Researcher: Which surface does the binder cover? The target is an NTF2-related export protein from Chaetomiaceae, possibly just one domain of it.

Target sequence: MDNPQVQGVVSQFLEHYYTTLDTDRSRLGPLYRENSTLTFSGGKEPGTPQTGTTEIVKKLVELPFQKLEHNLKELRIDVQLSPNNGILILVTGDLKVDGGDYPLPFSQIFQLFQDPAGQWFLFNDIFRLLI

Starting binder: QFFDLDEEGLDRRERRRLIRYLRRLLPQLIVAFMEEYEELKKKGGKAAEEEEEELQETFLAERRAIERLMRKLEEEEERYRRRRR

Folding the sequences together gives this model.
Amino acid sequence: MDNPQVQGVVSQFLEHYYTTLDTDRSRLGPLYRENSTLTFSGGKEPGTPQTGTTEIVKKLVELPFQKLEHNLKELRIDVQLSPNNGILILVTGDLKVDGGDYPLPFSQIFQLFQDPAGQWFLFNDIFRLLI
Amino acid sequence: QFFDLDEEGLDRRERRRLIRYLRRLLPQLIVAFMEEYEELKKKGGKAAEEEEEELQETFLAERRAIERLMRKLEEEEERYRRRRR
């Protein structure tokens, strides 16, 4: 957590991820790989895992909301280093859907790794509404 | 103040209780909509697509009505607080 280089990677990743998610989530595919997993849940039950870039992007695109708005300035972010030089990120924040007046609290976990080319990618992505 | 009721016929205690209730209800409505929509997507086909559109229109109408009521109640609460300052 005290590593400035890690802090920079996390900040740039989160800004890119949520900005892209909120402007055109169909463009998120390059952040994932064929062995990546997303779960996206809103209720008490765990989300159904989606594996690989195609299924992950399909899940995000097919969410029944036209506009997502994440409040980037109010995110609470916790970071740990993980095995294989990975970065584990916990995000807690608020999400507005379709211009609603009442944002939804959410939590999200990202596990980042570098591929052989040194590119950071999302290996695990766990999203949950906190209702 | 006997019969100090707002536009909805509520005293302050009732209004605040309703605000709290609606604040809990709205996220649950959104989650229920997401879950039902996902089940229709799994079915697929033209009939399911028509049900998806109907579901989404019904959900948006219900959400809009609830949010409108919440805004009205919260504005009355804010007017009450301003009058006491």
């Amino acid at each position: 957590m005290d590593n400035p280089q890690v802090q920079g990677v996390v900040s740039q990743f989160l800004e890119h991820y949520y900005t892209t998610l909120d402007t055109d989530r169909s463009r998120l595919g390059p952040l994932y790989r064929e062995n990546s997993t997303l779960t996206f849940s809103g209720g008490k039950e765990p989300g159904t895992p989606q594996t690989g870039t195609t299924e992950i992007v399909k899940k995000l695109v097919e969410l029944p909301f036209q506009k997502l708005e994440h409040n980037l300035k109010e995110l609470r972010i916790d970071v740990q280093l993980s095995p294989n030089n990975g970065i584990l990120i916990l995000v807690t924040g608020d999400l507005k859907v379709d211009g609603g007046d009442y944002p939804l609290p959410f939590s999200q976990i990202f596990q980042l790794f570098q591929d052989p080319a040194g590119q950071w990618f999302l290996f695990n992505d766990i999203f949950r509404l906190l209702i | 103040q006997f019969f100090d009721l707002d536009e909805e016929g509520l005293d302050r205690r009732e209004r605040r209780r309703l605000i709290r209730y609606l604040r809990r209800l709205l996220p649950q409505l959104i989650v229920a909509f997401m879950e039902e929509y996902e089940e229709l997507k799994k079915k697929g086909g033209k009939a399911a697509e028509e049900e998806e559109e109907e579901l989404q229109e019904t959900f948006l109408a219900e959400r809009r009505a609830i949010e409108r009521l919440m805004r009205k109640l919260e504005e009355e609460e804010e007017r009450y607080r301003r009058r006491r300052r």

Modeller: It covers a patch made largely of loops, with some strand and helix. The binder's first helix lies over the target's Phe40, Pro64, Phe65, Leu104 and Ile131, while its second runs past the target loop bearing Asp101 and Tyr102. All structures here are computed, and every effect on binding is estimated from them, not measured.

Researcher: The first trial makes Phe33Leu, Glu67Val and Glu74His in the starting binder, our template. What do the old residues touch?

Modeller: Phe33, on the first helix, rests on the target's Pro64 and Phe65. On the second, Glu67 and Glu74 both lie against target Tyr102; Glu74 hydrogen-bonds to it, and Glu67 sits near the like charge of target Asp101. The variant is far less likely to bind, by the model. No reliable placement emerges, and the three swaps cannot be judged separately.

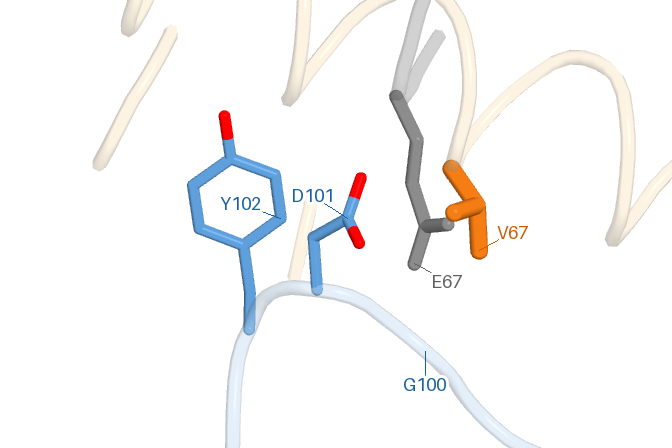
Glu67Val, overlaid on the earlier design's pose near target Gly100, Asp101 and Tyr102, with the old side chain gray, the new one orange and target residues blue. These views use one predicted model apiece and draw its polar contacts as dashes; the text goes by what most predictions agree on, which may be fewer bonds.

Researcher: What about Leu26Tyr with Glu67Met?

Modeller: Leu26 reaches target Tyr102 from the first helix, as Glu67 does from the second. Predicted affinity falls sharply. The complex is again too uncertain to read, though both trials so far put a nonpolar side chain at binder position 67.

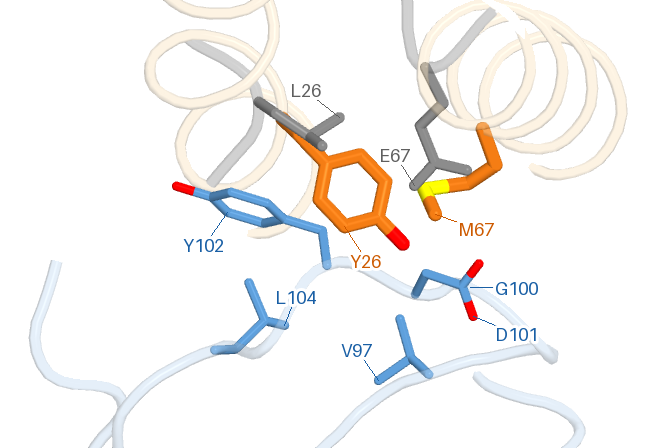
Leu26Tyr and Glu67Met with target Val97, Gly100, Asp101, Tyr102 and Leu104.

Researcher: And Glu67Leu alone?

Modeller: This removes the negative charge beside target Asp101 and offers Tyr102 a greasy neighbour. By the model, binding becomes much less likely. There is no dependable pose, but this swap is enough to cause the loss. I infer that a polar group there matters more than relief from charge repulsion.

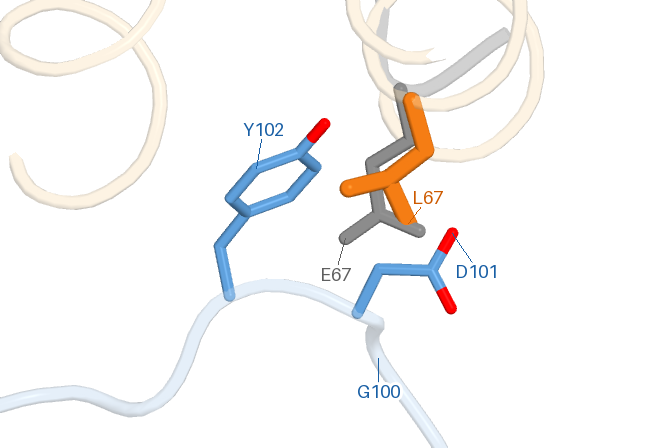
Glu67Leu, overlaid on the earlier design's pose, with target Gly100, Asp101 and Tyr102.

Researcher: What does Phe33Tyr do?

Modeller: It adds a hydroxyl to the ring lying on target Pro64 and Phe65. Predicted affinity rises, and this becomes the template. Tyr33 keeps that packing and hydrogen-bonds to the backbone of Pro64, probably the source of the gain, since loops often leave backbone groups free for a partner. The binder's Met34 also reaches Pro64 now, and its Glu67 bonds to the backbone of target Asp101.

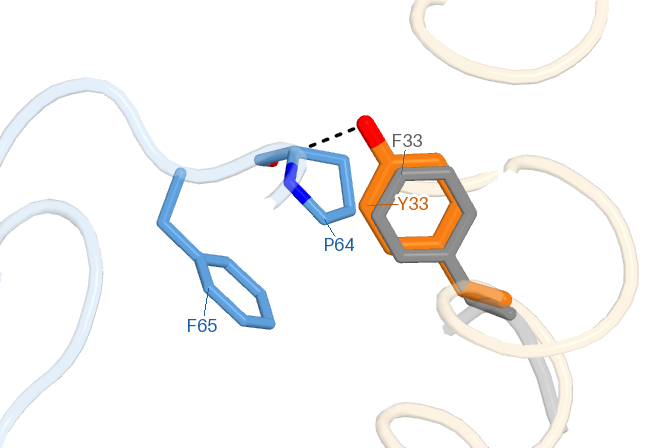
Phe33Tyr beside target Pro64 and Phe65.

Researcher: How about Glu67Asp, which keeps the charge?

Modeller: It shortens the side chain making that backbone bond and leaning on target Tyr102. The predicted affinity drops steeply. Asp67 only grazes the target loop from Gly99 to Tyr102, and binder Arg71 loses its backbone hydrogen bond with Tyr102. Aspartate seems to keep the repulsion from Asp101 without the contacts that offset it.

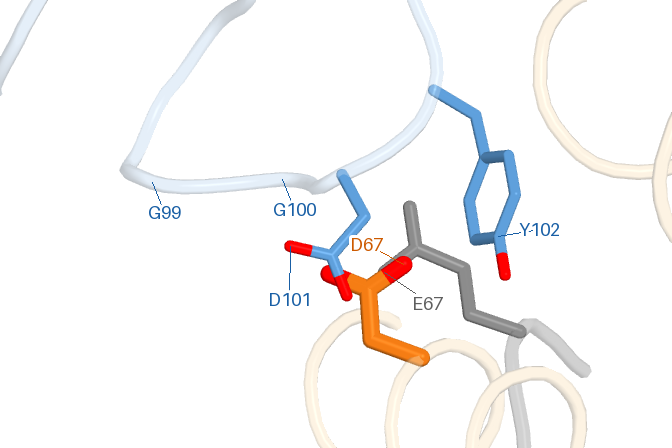
Glu67Asp with target Gly99, Gly100, Asp101 and Tyr102.

Researcher: Is there room for Pro27Trp?

Modeller: Pro27, in the first helix, nestles against target Leu104 and Ile131. With tryptophan the design is less likely to bind, by the model. The big ring touches target Pro105, Leu129, Leu130 and Ile131 but leaves Leu104. Its wider reach apparently does not replace proline's compact fit.

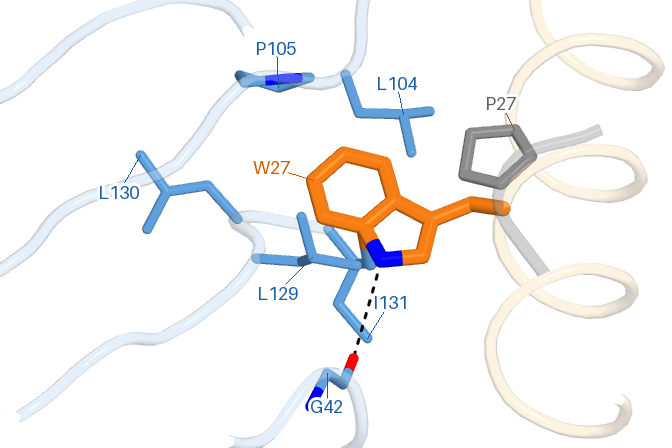
Pro27Trp among target Gly42, Leu104, Pro105, Leu129, Leu130 and Ile131.

Researcher: What happens with Tyr37Leu?

Modeller: Tyr37, further along the same helix, lies on target Pro64. A large fall in predicted affinity follows. Leucine still touches Pro64, but binder Tyr33 loses both its hydrogen bond and its contact with target Phe65. A new salt bridge from binder Arg63 to target Asp98 does not compensate. Aromatic rings stack well on proline, and one here may hold the neighbouring Tyr33 in position.

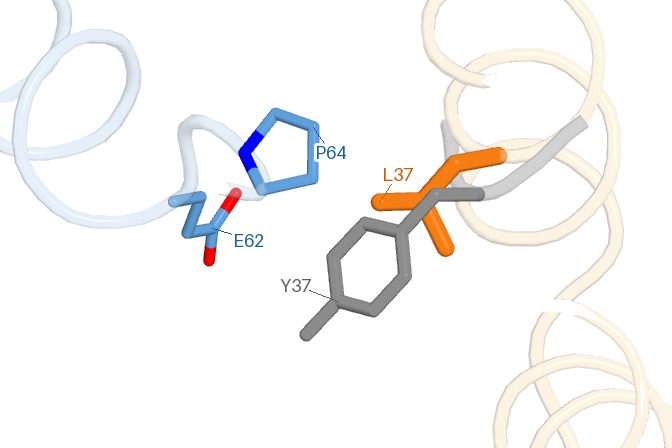
Tyr37Leu near target Glu62 and Pro64.

Researcher: Suppose we combine Pro27Leu, Tyr33Phe and Glu74Phe?

Modeller: Pro27 contacts target Leu104 and Ile131, while Tyr33 and Glu74 hydrogen-bond to target Pro64 and Tyr102 respectively. The model makes this combination far less likely to bind. All three replacements keep their packing partners, but those hydrogen bonds vanish. Losing them plausibly hurts, as the earlier Phe33Tyr result suggests, though leucine may contribute too.

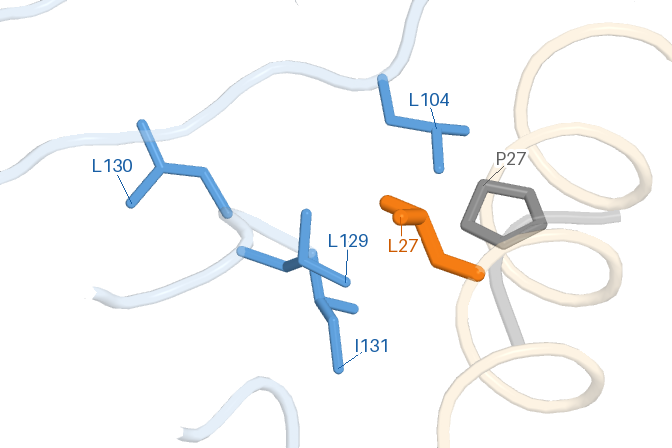
Pro27Leu with target Leu104, Leu129, Leu130 and Ile131.

Researcher: And Glu38Thr?

Modeller: Glu38, on the first helix, forms a salt bridge with target Lys59. Predicted affinity is essentially unchanged, so the template stays. Threonine hardly reaches the lysine. The bridge seems to be worth little, as is common for charge pairs exposed to water.

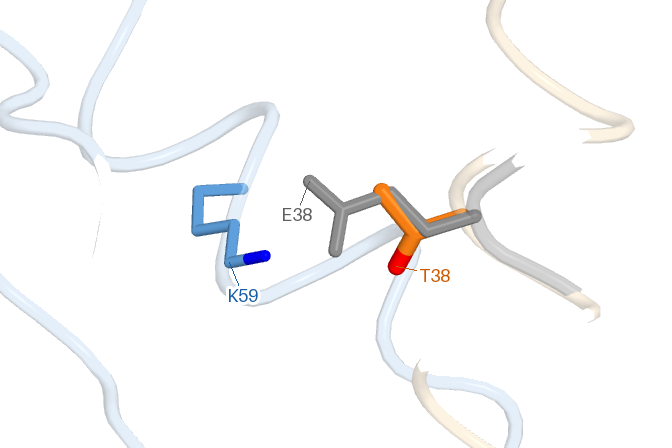
Glu38Thr beside target Lys59.

Researcher: What if Leu26Tyr comes with Glu38Arg?

Modeller: Leu26 touches target Tyr102, and Glu38 pairs with target Lys59. The variant is about as likely to bind as the template, by the model, and is not kept. Arg38 puts like charges together. Tyr26 touches both Tyr102 and target Leu104, while binder Pro27 lets go of Leu104. The effects could cancel, but this tolerance of Tyr26 points toward Glu67Met as the trouble in the earlier pairing.

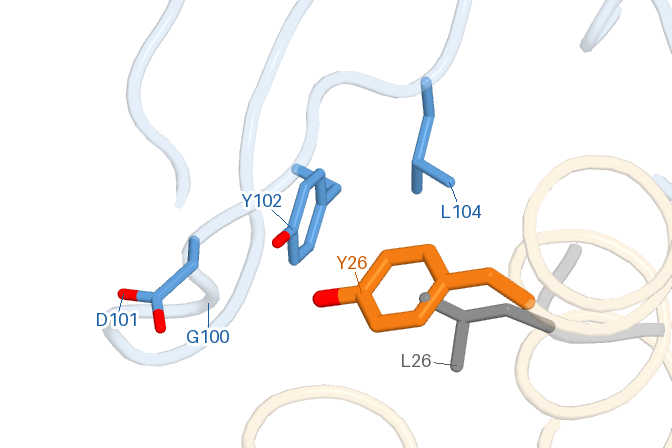
Leu26Tyr with target Gly100, Asp101, Tyr102 and Leu104.

Researcher: How does Glu67Leu fare alongside Glu74Gln?

Modeller: In this template Glu67 bonds to the backbone of target Asp101, Glu74 bonds to target Tyr102, and both lie against that tyrosine. Predicted affinity falls a long way, with no trustworthy pose to inspect. Leu67 did as much alone in the starting binder, so we learn little about Gln74.

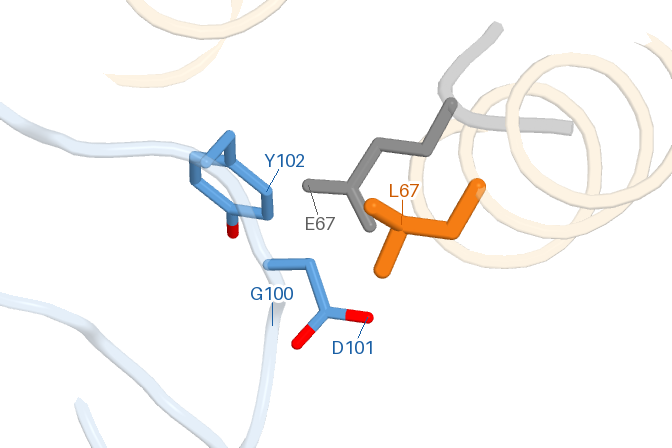
Glu67Leu with target Gly100, Asp101 and Tyr102.

Researcher: What of Leu26Phe, Met34Phe and Arg71Met together?

Modeller: Leu26 meets target Tyr102, and Met34 lies among target Phe40, Pro64 and Phe65. Arg71, on the second helix, has a salt bridge to target Asp101 and a backbone hydrogen bond with Tyr102. This design is much less likely to bind, by the model. Both phenylalanines broaden their contacts, with Phe34 adding target Ser41 and Gly42. However, Met71 only brushes Asp101, and binder Glu74 no longer rests on Tyr102. I suspect the loosened hold on that loop, although no swap is isolated.

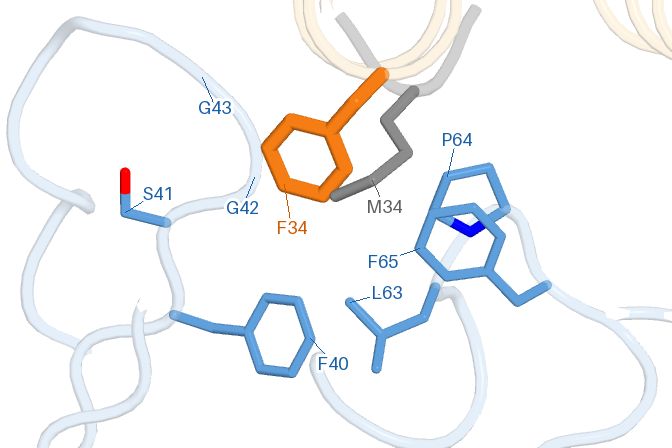
Met34Phe with target Phe40, Ser41, Gly42, Gly43, Leu63, Pro64 and Phe65.

Researcher: And Val31Ile, Glu38Pro and Arg63Leu?

Modeller: Val31 touches target Gly42 and Ile131, Glu38 pairs with target Lys59, and Arg63 reaches from the second helix to hydrogen-bond with the backbone of target Val97. Predicted affinity falls heavily. No convincing complex forms, so contacts offer no explanation. Proline inside a helix is a natural suspect because it interrupts the backbone hydrogen bonding.

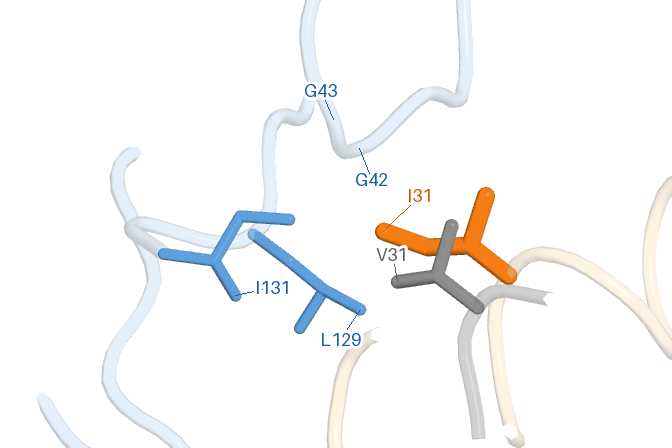
Val31Ile near target Gly42, Gly43, Leu129 and Ile131.

Researcher: What comes of Gln56Arg, Arg63His and Glu67Asn?

Modeller: All are on the second helix. Gln56 has no consistent partner in this template, while Arg63 and Glu67 bond to the backbones of target Val97 and Asp101 respectively. The result is more likely to bind, by the model, and all three swaps enter the template.

Asn67 keeps the backbone bond and the contact with target Tyr102 without setting a negative charge beside Asp101. His63 settles against target Val97 and Asp98, binder Leu60 also reaches Asp98, and Arg56 just skims target Gln66. A neutral hydrogen-bonding group at position 67 is an appealing explanation, but the credit belongs to the set.

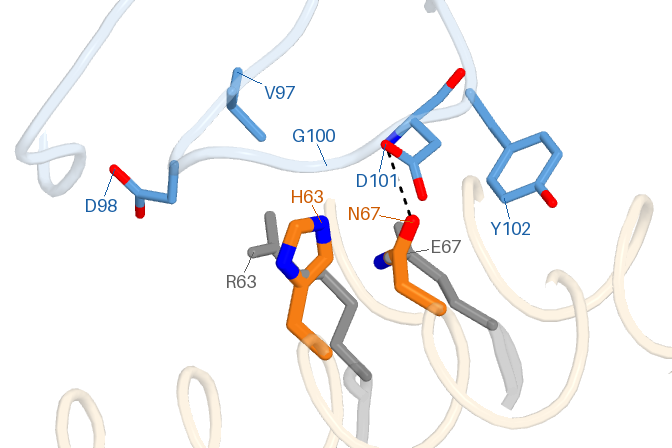
Glu67Asn and Arg63His with target Val97, Asp98, Gly100, Asp101 and Tyr102.

Researcher: What about Ile30Ala with Val31Ile?

Modeller: Ile30, on the first helix, now contacts target Phe65, Val97 and Leu104, and Val31 contacts target Gly42 and Ile131. Predicted affinity holds roughly steady, and the template is unchanged. Ala30 keeps only Phe65, but Ile31 adds target Leu129, and the binder's Gln28 and Phe59 reach Ile131 and Phe65 respectively. Packing gained may balance packing lost.

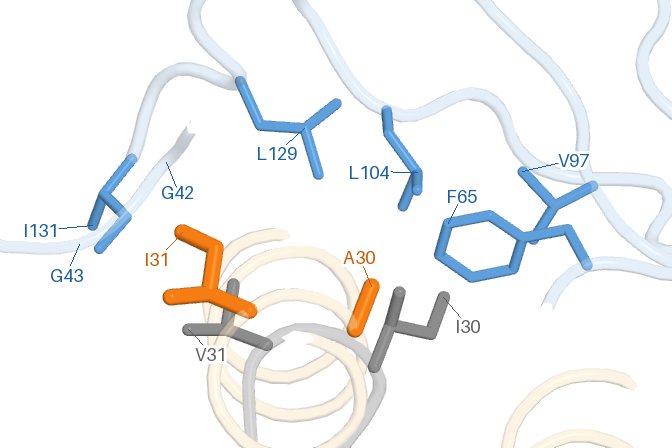
Val31Ile and Ile30Ala with target Gly42, Gly43, Phe65, Val97, Leu104, Leu129 and Ile131.

Researcher: And Tyr37Pro with Glu38Arg?

Modeller: These replace the ring on target Pro64 and the partner of target Lys59. By the model, the chance of binding drops greatly, and the binder finds no well-defined position. Arg38 was tolerated earlier, so Pro37 is the likelier cause: it removes the aromatic ring and may kink the helix.

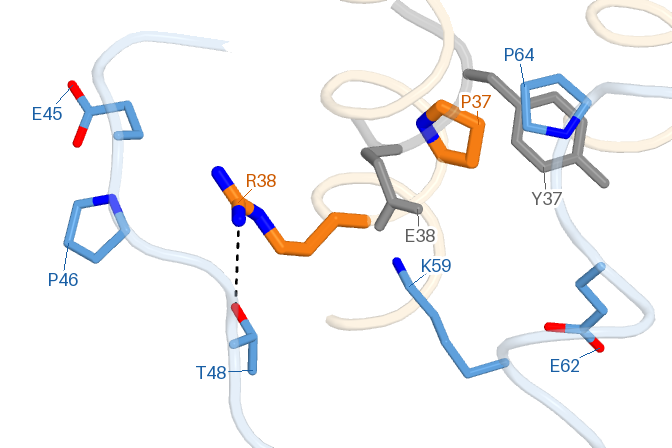
Glu38Arg and Tyr37Pro with target Glu45, Pro46, Thr48, Lys59, Glu62 and Pro64.

Researcher: How does Pro27Ala do?

Modeller: It trims the residue against target Leu104 and Ile131. Predicted affinity falls. Alanine retains only Ile131, and binder Leu26 slips off target Tyr102, though binder Met70 gains a backbone hydrogen bond there. With both larger and smaller replacements losing ground, proline's particular shape seems to suit this spot.

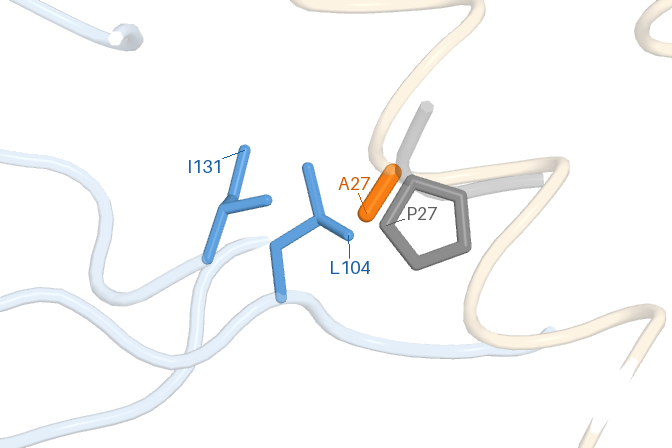
Pro27Ala beside target Leu104 and Ile131.

Researcher: What does Asn67Leu do in this template?

Modeller: Asn67 bonds to the backbone of target Asp101 and lies against Tyr102. Leucine leaves the design far less likely to bind, by the model. It touches target Gly100 and Tyr102, but its side chain cannot hydrogen-bond. The binder's Leu60 and His63 leave target Asp98, and its Met70 leaves Tyr102. As the two side chains are similar in size, polarity probably helps seat the second helix.

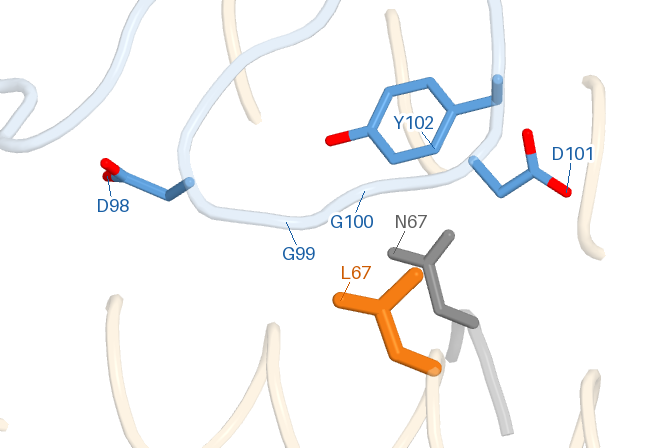
Asn67Leu along the target loop from Asp98 to Tyr102.

Researcher: What about Met34Tyr with Tyr37His?

Modeller: Met34 currently touches target Phe40, Gly42 and Phe65, and Tyr37 covers target Pro64. Predicted affinity rises, and both swaps are carried forward. Tyr34 keeps methionine's partners, adds Pro64, and hydrogen-bonds to target Lys59 and the backbone of Phe40. His37 stays on Pro64 and bonds to the backbone of target Glu62. Binder Glu35 also gains a bond to the backbone of target Lys44. Both rings combine packing with hydrogen bonding, which probably explains the gain, though their shares are unknown.

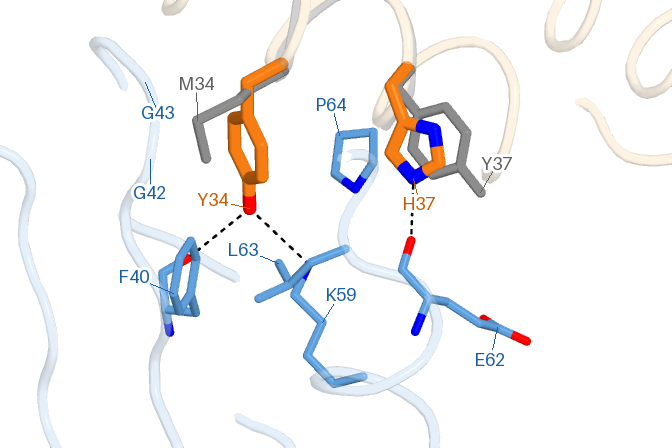
Met34Tyr and Tyr37His with target Phe40, Gly42, Gly43, Lys59, Glu62, Leu63 and Pro64.

Researcher: Which design comes out best overall?

Modeller: That one, carrying Phe33Tyr, Met34Tyr, Tyr37His, Gln56Arg, Arg63His and Glu67Asn. Its predicted affinity is far above the starting binder's, and its interface is modelled with confidence.

Final binder: QFFDLDEEGLDRRERRRLIRYLRRLLPQLIVAYYEEHEELKKKGGKAAEEEEEELRETFLAEHRAINRLMRKLEEEEERYRRRRR

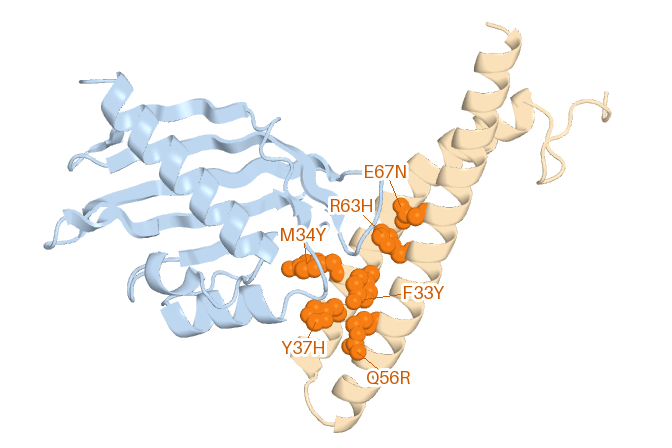
The whole final complex, with the target pale blue, the binder pale orange and side chains that differ from the start as orange spheres.

Researcher: So what does this target want from a binder?

Modeller: The predictions favor packing combined with hydrogen bonds to the target's backbone. On the binder's first helix, that means polar aromatic rings around target Pro64 and Phe65: tyrosine at 33, and the pair Tyr34 and His37. Compact Pro27 suits target Leu104 and Ile131, while binder positions 26, 30, 31 and 38 look more forgiving.

On the second helix, they favor a side chain at 67 that can bond to the backbone of target Asp101, with asparagine alongside His63 in the best design. Arg71 and Glu74 appear worth keeping for target Asp101 and Tyr102, though neither was changed alone. The predictions argue against nonpolar residues or aspartate at binder position 67, leucine at 37, tryptophan or alanine at 27, and probably proline at 37 or 38. Extra hydrophobic contact is unlikely to pay if it costs the polar contacts with these target loops.